The target is the riboflavin biosynthesis protein RibT from Bacillaceae: MLIPYKKEYEKIAMGLLSFMPGEKKVQKIQQTIDHYRASNTWHLYLWRNEDGRFVGVVGVEESDDCVYLRDLTVDPSYRNEGIANKMVKDTEVLWKTELTGTTTTHYFLEHCKEKDKHEKKGES

The starting binder is a nanobody (VHH): QLQLVESGGGLVQAGGSMRLSCAASRNSNISSMGWHRQAPGKQRELVAKINRYGTYYADSVKGRFTISRDNTKNTVYLQMNSLKVEDTAVYYCAALDGDEFELYWGQGTQVTVSS

The two are predicted to dock like this:
């Protein structure tokens, strides 16, 4: 279930964002969260599973013509459970549009959309 | 961990050709592969991408660059023809492991186009 970011979730969100590839300095992750908090067009959501644990993060940027996927991660212990696909799908429902990928996030987005369309021809 | 091993970079004269290769170190379910580049003072940009449904090219390289994939070797190639000085950059390979849901990057290879 998608839960809008709140300040009380900051430590949890920082922990989840630390799973993303690249630099994992606390200061850099904090800057990312601060940007979402200060922006009217950047929005951060957490994914809460059935056990009430936060296991994923999705961030978007609202634009005039589209909604960009800026951040997407799932706790490594919960990967291969289709959580990323659910987060993308529910985010698209919430925003009433398909998400647009960036130079990096388009890889994840395309993979998620392929799994949604057809499992019997998912790979070649 | 999946490792990407790039090869083929170097120095070439403008108008020349060069082929880059990127091999995945393990048999993984690789969803898609792409080439990115970063010129001095610029942000990294997507150059070309290939998945099971087709290819994508940046406008600046359409008609000059061709991406291809050899699934039997888990290798992606970038054939670069009619090279220009503005193609000078570090070229990075990227691959999405569809099972692990993780994007891997190579170390990069320098391509220098001299006039």
């Amino acid at each position: 279930m998608l839960i809008p970011y709140k300040k009380e979730y900051e430590k949890i969100a920082m922990g989840l964002l630390s799973f993303m590839p690249g630099e994992k300095k606390v200061q850099k992750i904090q800057q990312t969260i601060d940007h979402y908090r200060a922006s009217n067009t950047w929005h951060l959501y957490l994914w809460r599973n059935e056990d009430g644990r936060f296991v994923g993060v999705v961030g978007v940027e609202e634009s005039d013509d589209c909604v960009y996927l800026r951040d997407l991660t799932v706790d490594p212990s919960y990967r291969n459970e289709g959580i990323a696909n659910k987060m993308v799908k529910d985010t698209e429902v919430l925003w009433k549009t398909e998400l647009t990928g960036t130079t990096t996030t388009h890889y994840f987005l395309e993979h998620c959309k392929e799994k949604d369309k057809h499992e019997k021809k998912g790979e070649s | 961990q999946l490792q990407l091993v790039e090869s083929g970079g170097g120095l070439v004269q403008a108008g020349g050709s060069m082929r880059l290769s990127c091999a995945a170190s393990r048999n993984s379910n690789i969803s898609s592969m792409g080439w990115h580049r970063q010129a001095p003072g610029k942000q990294r940009e997507l150059v070309a991408k290939i998945n099971r449904y087709g290819t994508y090219y940046a406008d600046s390289v359409k008609g000059r660059f061709t991406i291809s994939r050899d699934n039997t070797k888990n290798t992606v190639y970038l054939q670069m023809n009619s090279l220009k000085v503005e193609d000078t950059a570090v070229y990075y390979c990227a691959a999405l492991d569809g099972d692990e849901f993780e994007l891997y990057w190579g170390q990069g290879t320098q391509v220098t186009v001299s006039s």

Numbering is sequential along each chain and follows no antibody scheme. All structures and effects described here come from computational prediction, and none is measured.

The site centres on a RibT helix carrying H106, Y107, F108, E110 and H111. The nanobody's CDR1 meets target Y107 and H111, while CDR2 makes polar contacts with H106 and E110. CDR3 covers the helix's aromatic residues and reaches target L72, A84 and the loop residue R79. The starting design is the first running best.

## Candidate 1

R52S/L96W is predicted to be deleterious. In CDR3, L96 lies against target Y107, F108 and H111, whereas R52 in CDR2 only grazes target E114. The variant cannot be placed reliably. Tryptophan may crowd the aromatic patch, although its effect is not isolated.

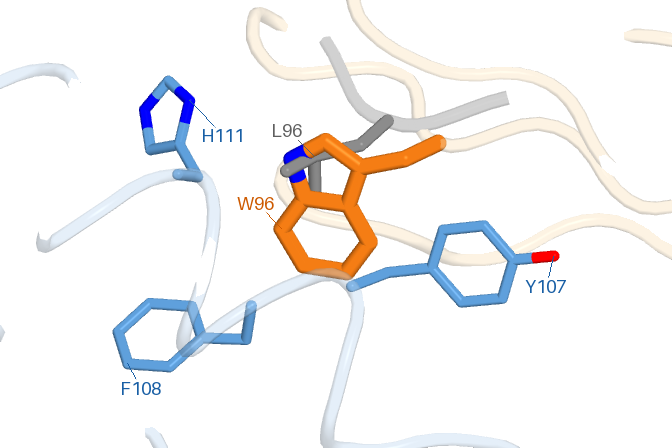
L96W beside target Y107, F108 and H111, with the old side chain gray, the new one orange and target residues blue. Throughout, dashed lines are the polar contacts of just the one model drawn; some don't hold up in repeat predictions, and the text doesn't count them.

## Candidate 2

S31H/F101L is expected to give a weaker binder. S31 in CDR1 hydrogen-bonds to target H111, and F101 in CDR3 sits among target L72, A84, F108, H111 and C112. Leucine may fill that pocket less well, but no dependable complex emerges.

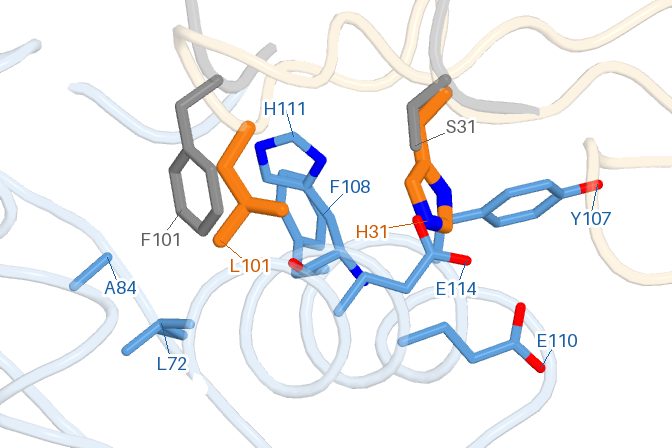
S31H/F101L laid onto the earlier pose, near target L72, A84, F108 and H111.

## Candidate 3

The prediction for K49H/L96T is deleterious. K49 in CDR2 hydrogen-bonds to target H106 and forms a salt bridge with target E110. The shorter, mostly uncharged histidine probably cannot do both, and threonine offers less nonpolar surface than leucine. The new contacts are uncertain.

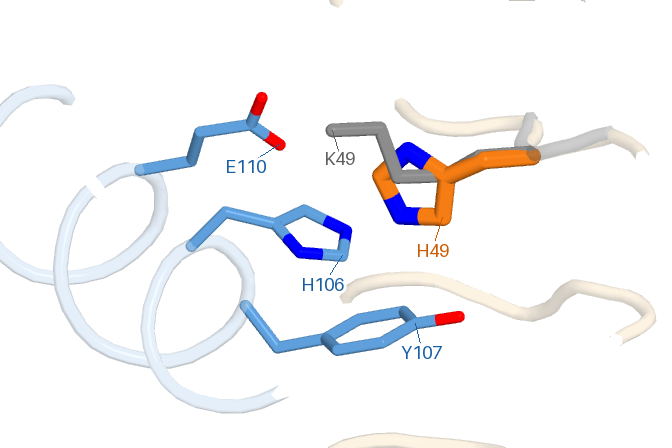
K49H superimposed on the earlier pose, with target H106, Y107 and E110.

## Candidate 4

With N51D/L96Y, a weaker binder is expected. N51 in CDR2 hydrogen-bonds to target E110, which aspartate might repel, while tyrosine may be too bulky for the space binder L96 occupies. Without a reliable pose, both explanations remain inferences.

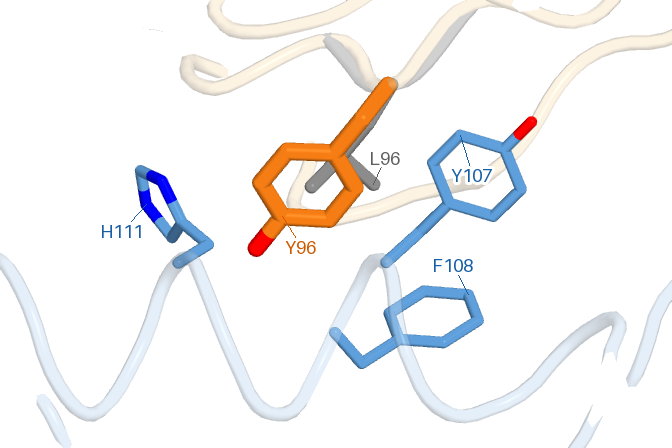
L96Y laid onto the earlier pose, beside target Y107, F108 and H111.

## Candidate 5

S32R/M33D, in CDR1, is predicted to be deleterious. Binder S32 rests on target Y107, which M33 only brushes. Two new charges may be poorly accommodated beside this ring, although the variant's placement is unresolved.

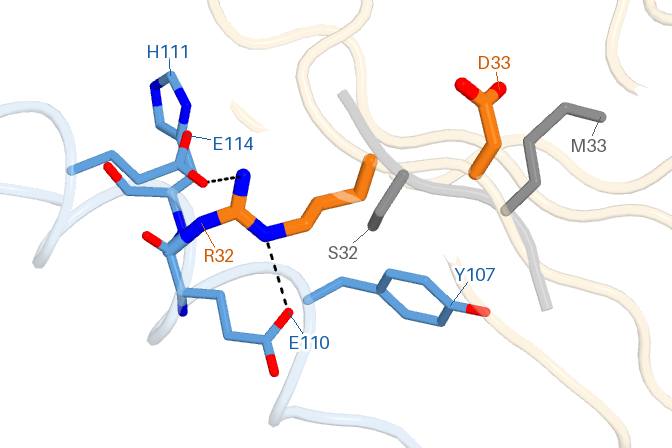
S32R/M33D with target Y107, E110, H111 and E114.

## Candidate 6

G98R/F101L is expected to yield a weaker binder. The backbone of G98 in CDR3 hydrogen-bonds to target H111. Arginine could restrict the loop while leucine underfills the neighbouring pocket, but there is no trustworthy pose to confirm this.

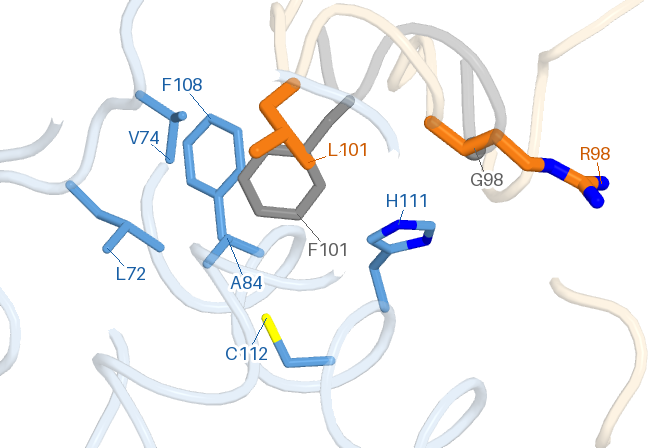
G98R/F101L near target L72, A84, F108 and H111.

## Candidate 7

A deleterious effect is predicted for Y53K/L96N/F101V. The mutations replace the CDR2 ring lying on target E114 and both CDR3 side chains that contact target F108 and H111 together. The new arrangement is uncertain, but lost hydrophobic surface is a plausible cause.

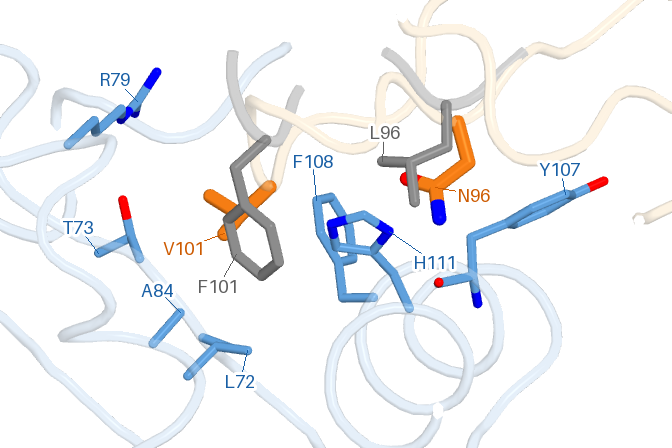
L96N/F101V overlaid on the earlier pose, near target L72, Y107, F108 and H111.

## Candidate 8

N51I/F101M is predicted to be neutral, so the starting design remains the running best. Isoleucine gives up the hydrogen bond to target E110. Methionine keeps contact with target A84, F108 and H111 but loses L72 and C112. Either both mutations are tolerated or their effects cancel.

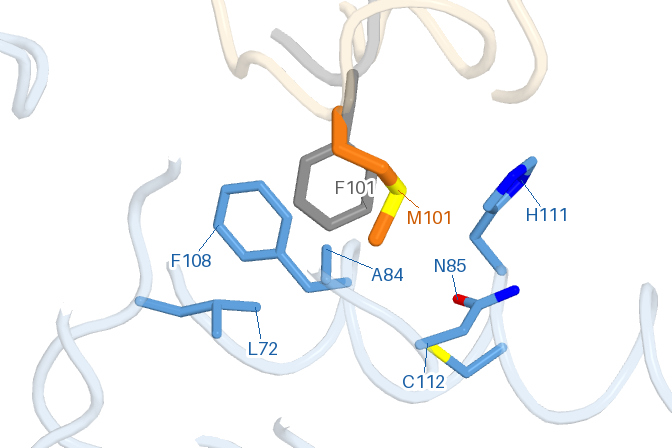
F101M among target L72, A84, F108, H111 and C112.

## Candidate 9

M33W/E102M is predicted to be beneficial and becomes the running best. In CDR3, residue 102 trades a salt bridge with target R79 for packing against it, and binder E100 gains a backbone hydrogen bond to the same arginine. Binder residue 33 still only skims target Y107. The contacts point toward the CDR3 mutation, but neither is tested alone.

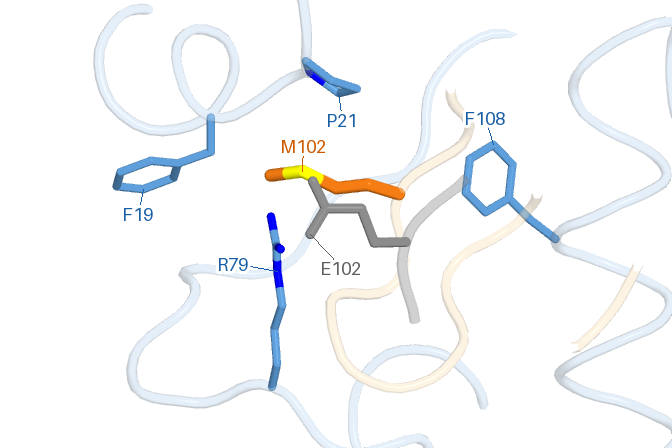
E102M with target F19, P21, R79 and F108.

## Candidate 10

Adding S32N/N51D is expected to make a weaker binder. In the running best, S32 contacts target Y107, and N51 lightly touches target E110 and E114. No reliable complex is obtained, but repulsion between aspartate and these glutamates would also fit candidate 4.

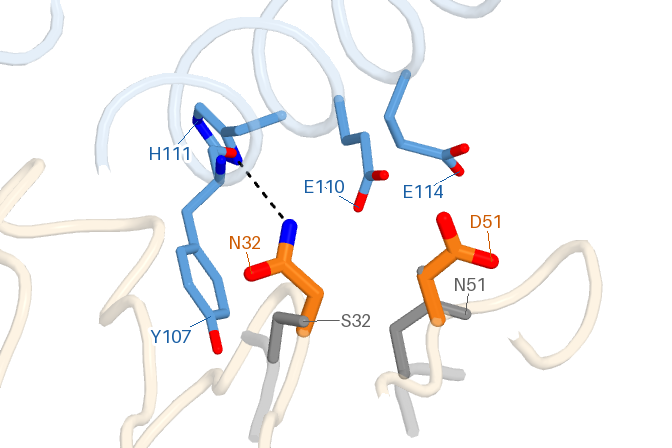
S32N/N51D beside target Y107, E110, H111 and E114.

## Candidate 11

S31A/M102Q is expected to give a stronger binder, and both mutations are carried forward. Glutamine preserves packing on target R79, and this polar side chain adds hydrogen bonds to target T73 and R79. These may outweigh two lost hydrogen bonds, from binder S31 to target H111 and from the binder's E100 backbone to R79.

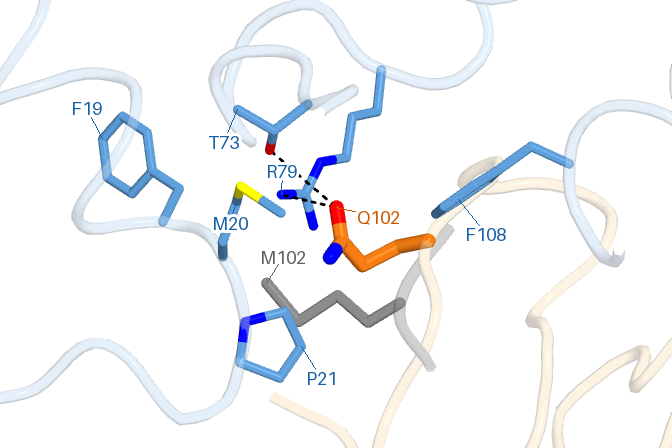
M102Q near target F19, P21, T73 and R79.

## Candidate 12

K49H/Q102W is predicted to be strongly deleterious. It removes both the lysine that pairs with target E110 and the glutamine bonded to target T73 and R79. The variant has no dependable pose, perhaps because polar contacts are disrupted in two regions at once.

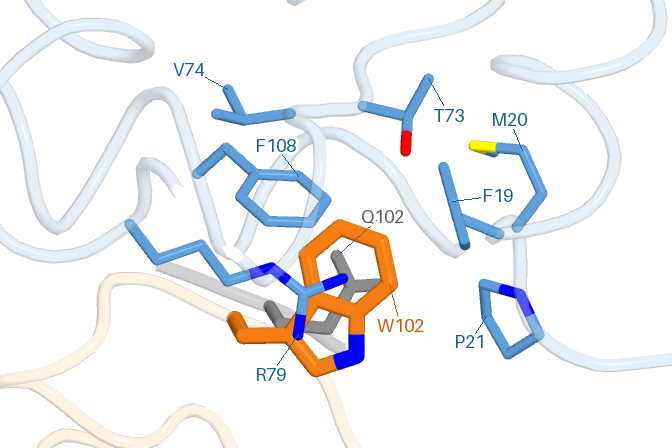
Q102W near target F19, P21, T73 and R79.

## Candidate 13

The prediction for Y53Q/F101M is beneficial, making this the running best. Binder residue 53 loses its hydrogen bond and packing with target E114, and methionine again reaches only target A84, F108 and H111. Binder A31 now rests on H111, but the contacts do not readily explain the gain.

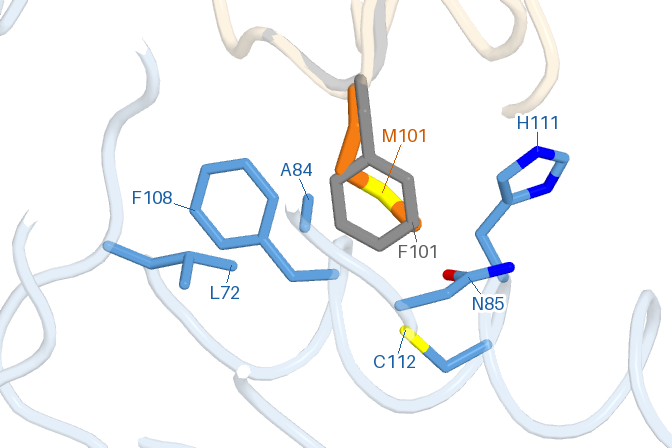
F101M beside target L72, A84, F108, H111 and C112.

## Candidate 14

E100L/M101W/Q102M is expected to produce a stronger binder, and all three mutations are retained. Tryptophan keeps methionine's contacts, recovers target L72 and C112, and extends to N85 and K115. Binder L100 loses a backbone hydrogen bond to target N80 but lies against P76 as well as R79. Binder M102 leaves R79 for target F19, P21 and P76. Broader hydrophobic coverage probably compensates for the lost polar bonds, although the individual contributions cannot be separated.

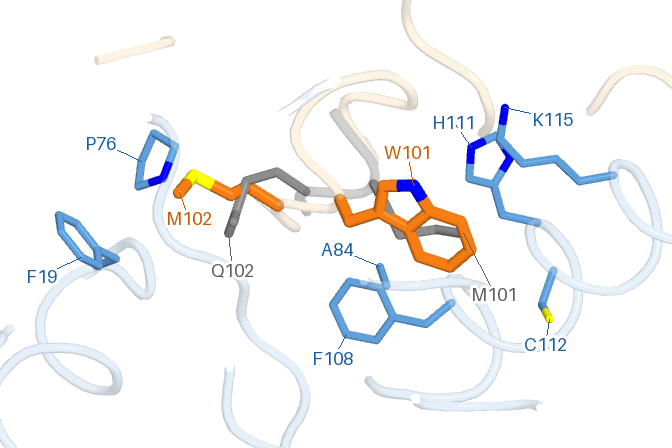
M101W/Q102M with target F19, P76, A84, F108, H111, C112 and K115.

## Candidate 15

For G34D/L103V, a much weaker binder is expected. L103 in CDR3 contacts target T104, Y107 and F108, and G34 in CDR1 just reaches Y107. Valine may fall short, and aspartate may force a charge into a tight space, but the variant cannot be positioned with confidence.

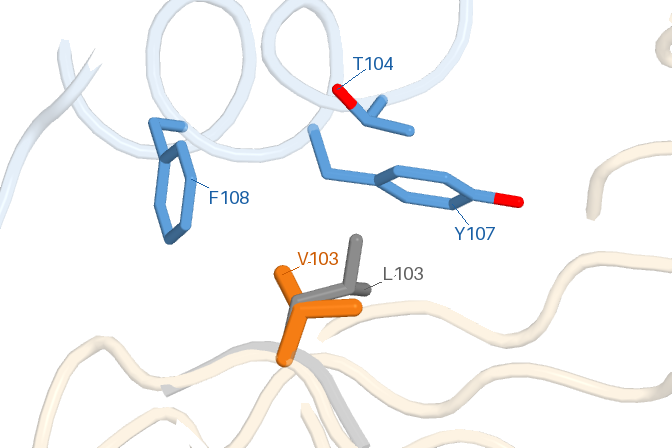
L103V laid onto the earlier pose, with target T104, Y107 and F108.

## Candidate 16

A31T/G98Y is predicted to be strongly deleterious. Threonine loses alanine's steady contact with target H111, while tyrosine leans on that histidine in place of the backbone hydrogen bond. Binder L100 and W101 also lose target P76 and N85, respectively, suggesting that CDR3 shifts.

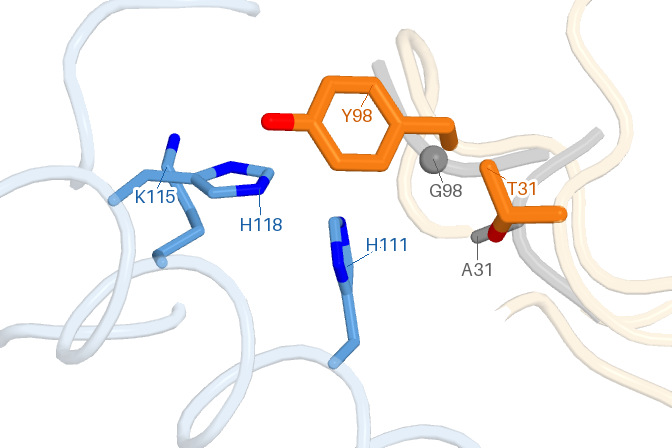
A31T/G98Y near target H111, K115 and H118.

## Candidate 17

A31S/W101F, which restores two starting residues, is expected to give a far weaker binder. Phenylalanine occupies the pocket but misses target N85 and K115, and serine only grazes target H111. Binder L100 also loses target P76 and R79, so the larger ring may help seat the surrounding loop.

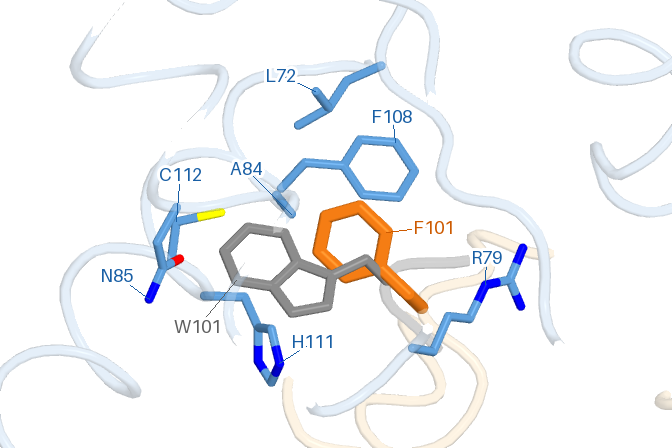
W101F among target L72, A84, N85, F108 and H111.

## Candidate 18

A strongly deleterious effect is predicted for G98R/W101L. Of tryptophan's partners, leucine retains only target H111. Arginine gains a salt bridge with target E114, but the backbone hydrogen bond to H111 disappears. The new ion pair apparently cannot offset these losses.

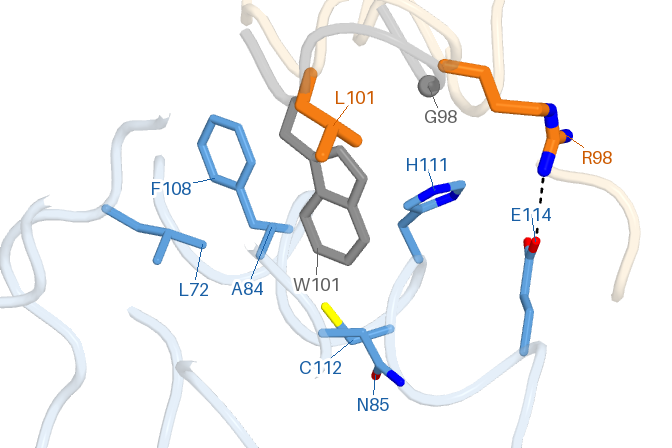
G98R/W101L with target L72, A84, F108, H111 and E114.

## Candidate 19

Q53K/W101R is expected to yield a much weaker binder. In the running best, Q53 now hydrogen-bonds to target E114, and W101 fills the largely nonpolar pocket. Burying arginine there is probably costly, although no reliable pose is available.

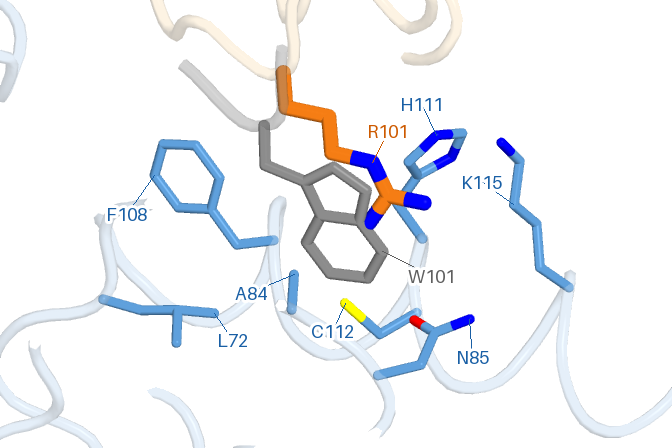
W101R among target L72, A84, F108, H111 and K115.

## The resulting interface

The best design overall is candidate 14, which carries S31A/M33W/Y53Q/E100L/F101W/E102M. Its interface is modelled confidently, and it is expected to be a much stronger binder than the starting nanobody.

Its sequence is: QLQLVESGGGLVQAGGSMRLSCAASRNSNIASWGWHRQAPGKQRELVAKINRQGTYYADSVKGRFTISRDNTKNTVYLQMNSLKVEDTAVYYCAALDGDLWMLYWGQGTQVTVSS

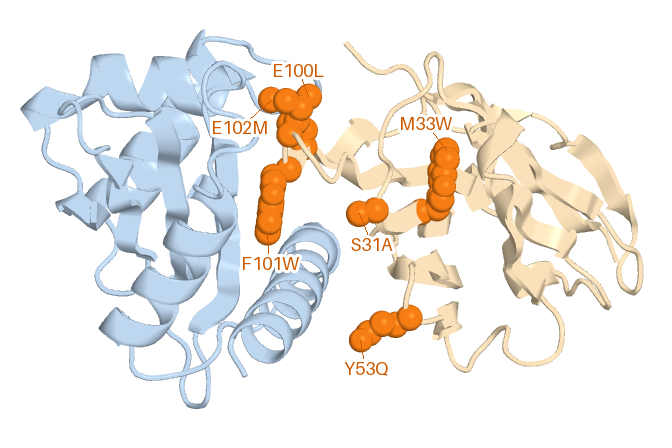
The final complex, with the target pale blue, the binder pale orange and side chains that differ from the start as orange spheres.

The predictions favor a hydrophobic CDR3, although mutations made in groups leave each positional preference an inference. Tryptophan at binder position 101 best fills the pocket between target L72, A84 and F108, while phenylalanine and methionine serve in earlier backgrounds. Binder leucines 96 and 103 cover target Y107 and F108, and binder L100 and M102 extend the interface toward target P76, F19 and P21. Position 102 also accommodates glutamine bonded to target R79.

Around this core, the favored binder keeps K49 paired with target E110, an uncharged residue at 51, small residues at 31, 32 and 34, and G98 with its backbone bond to target H111. The predictions disfavor combinations that put aspartate near target Y107 or E110, replace binder K49, L96, G98 or L103, or place leucine, valine or arginine at position 101.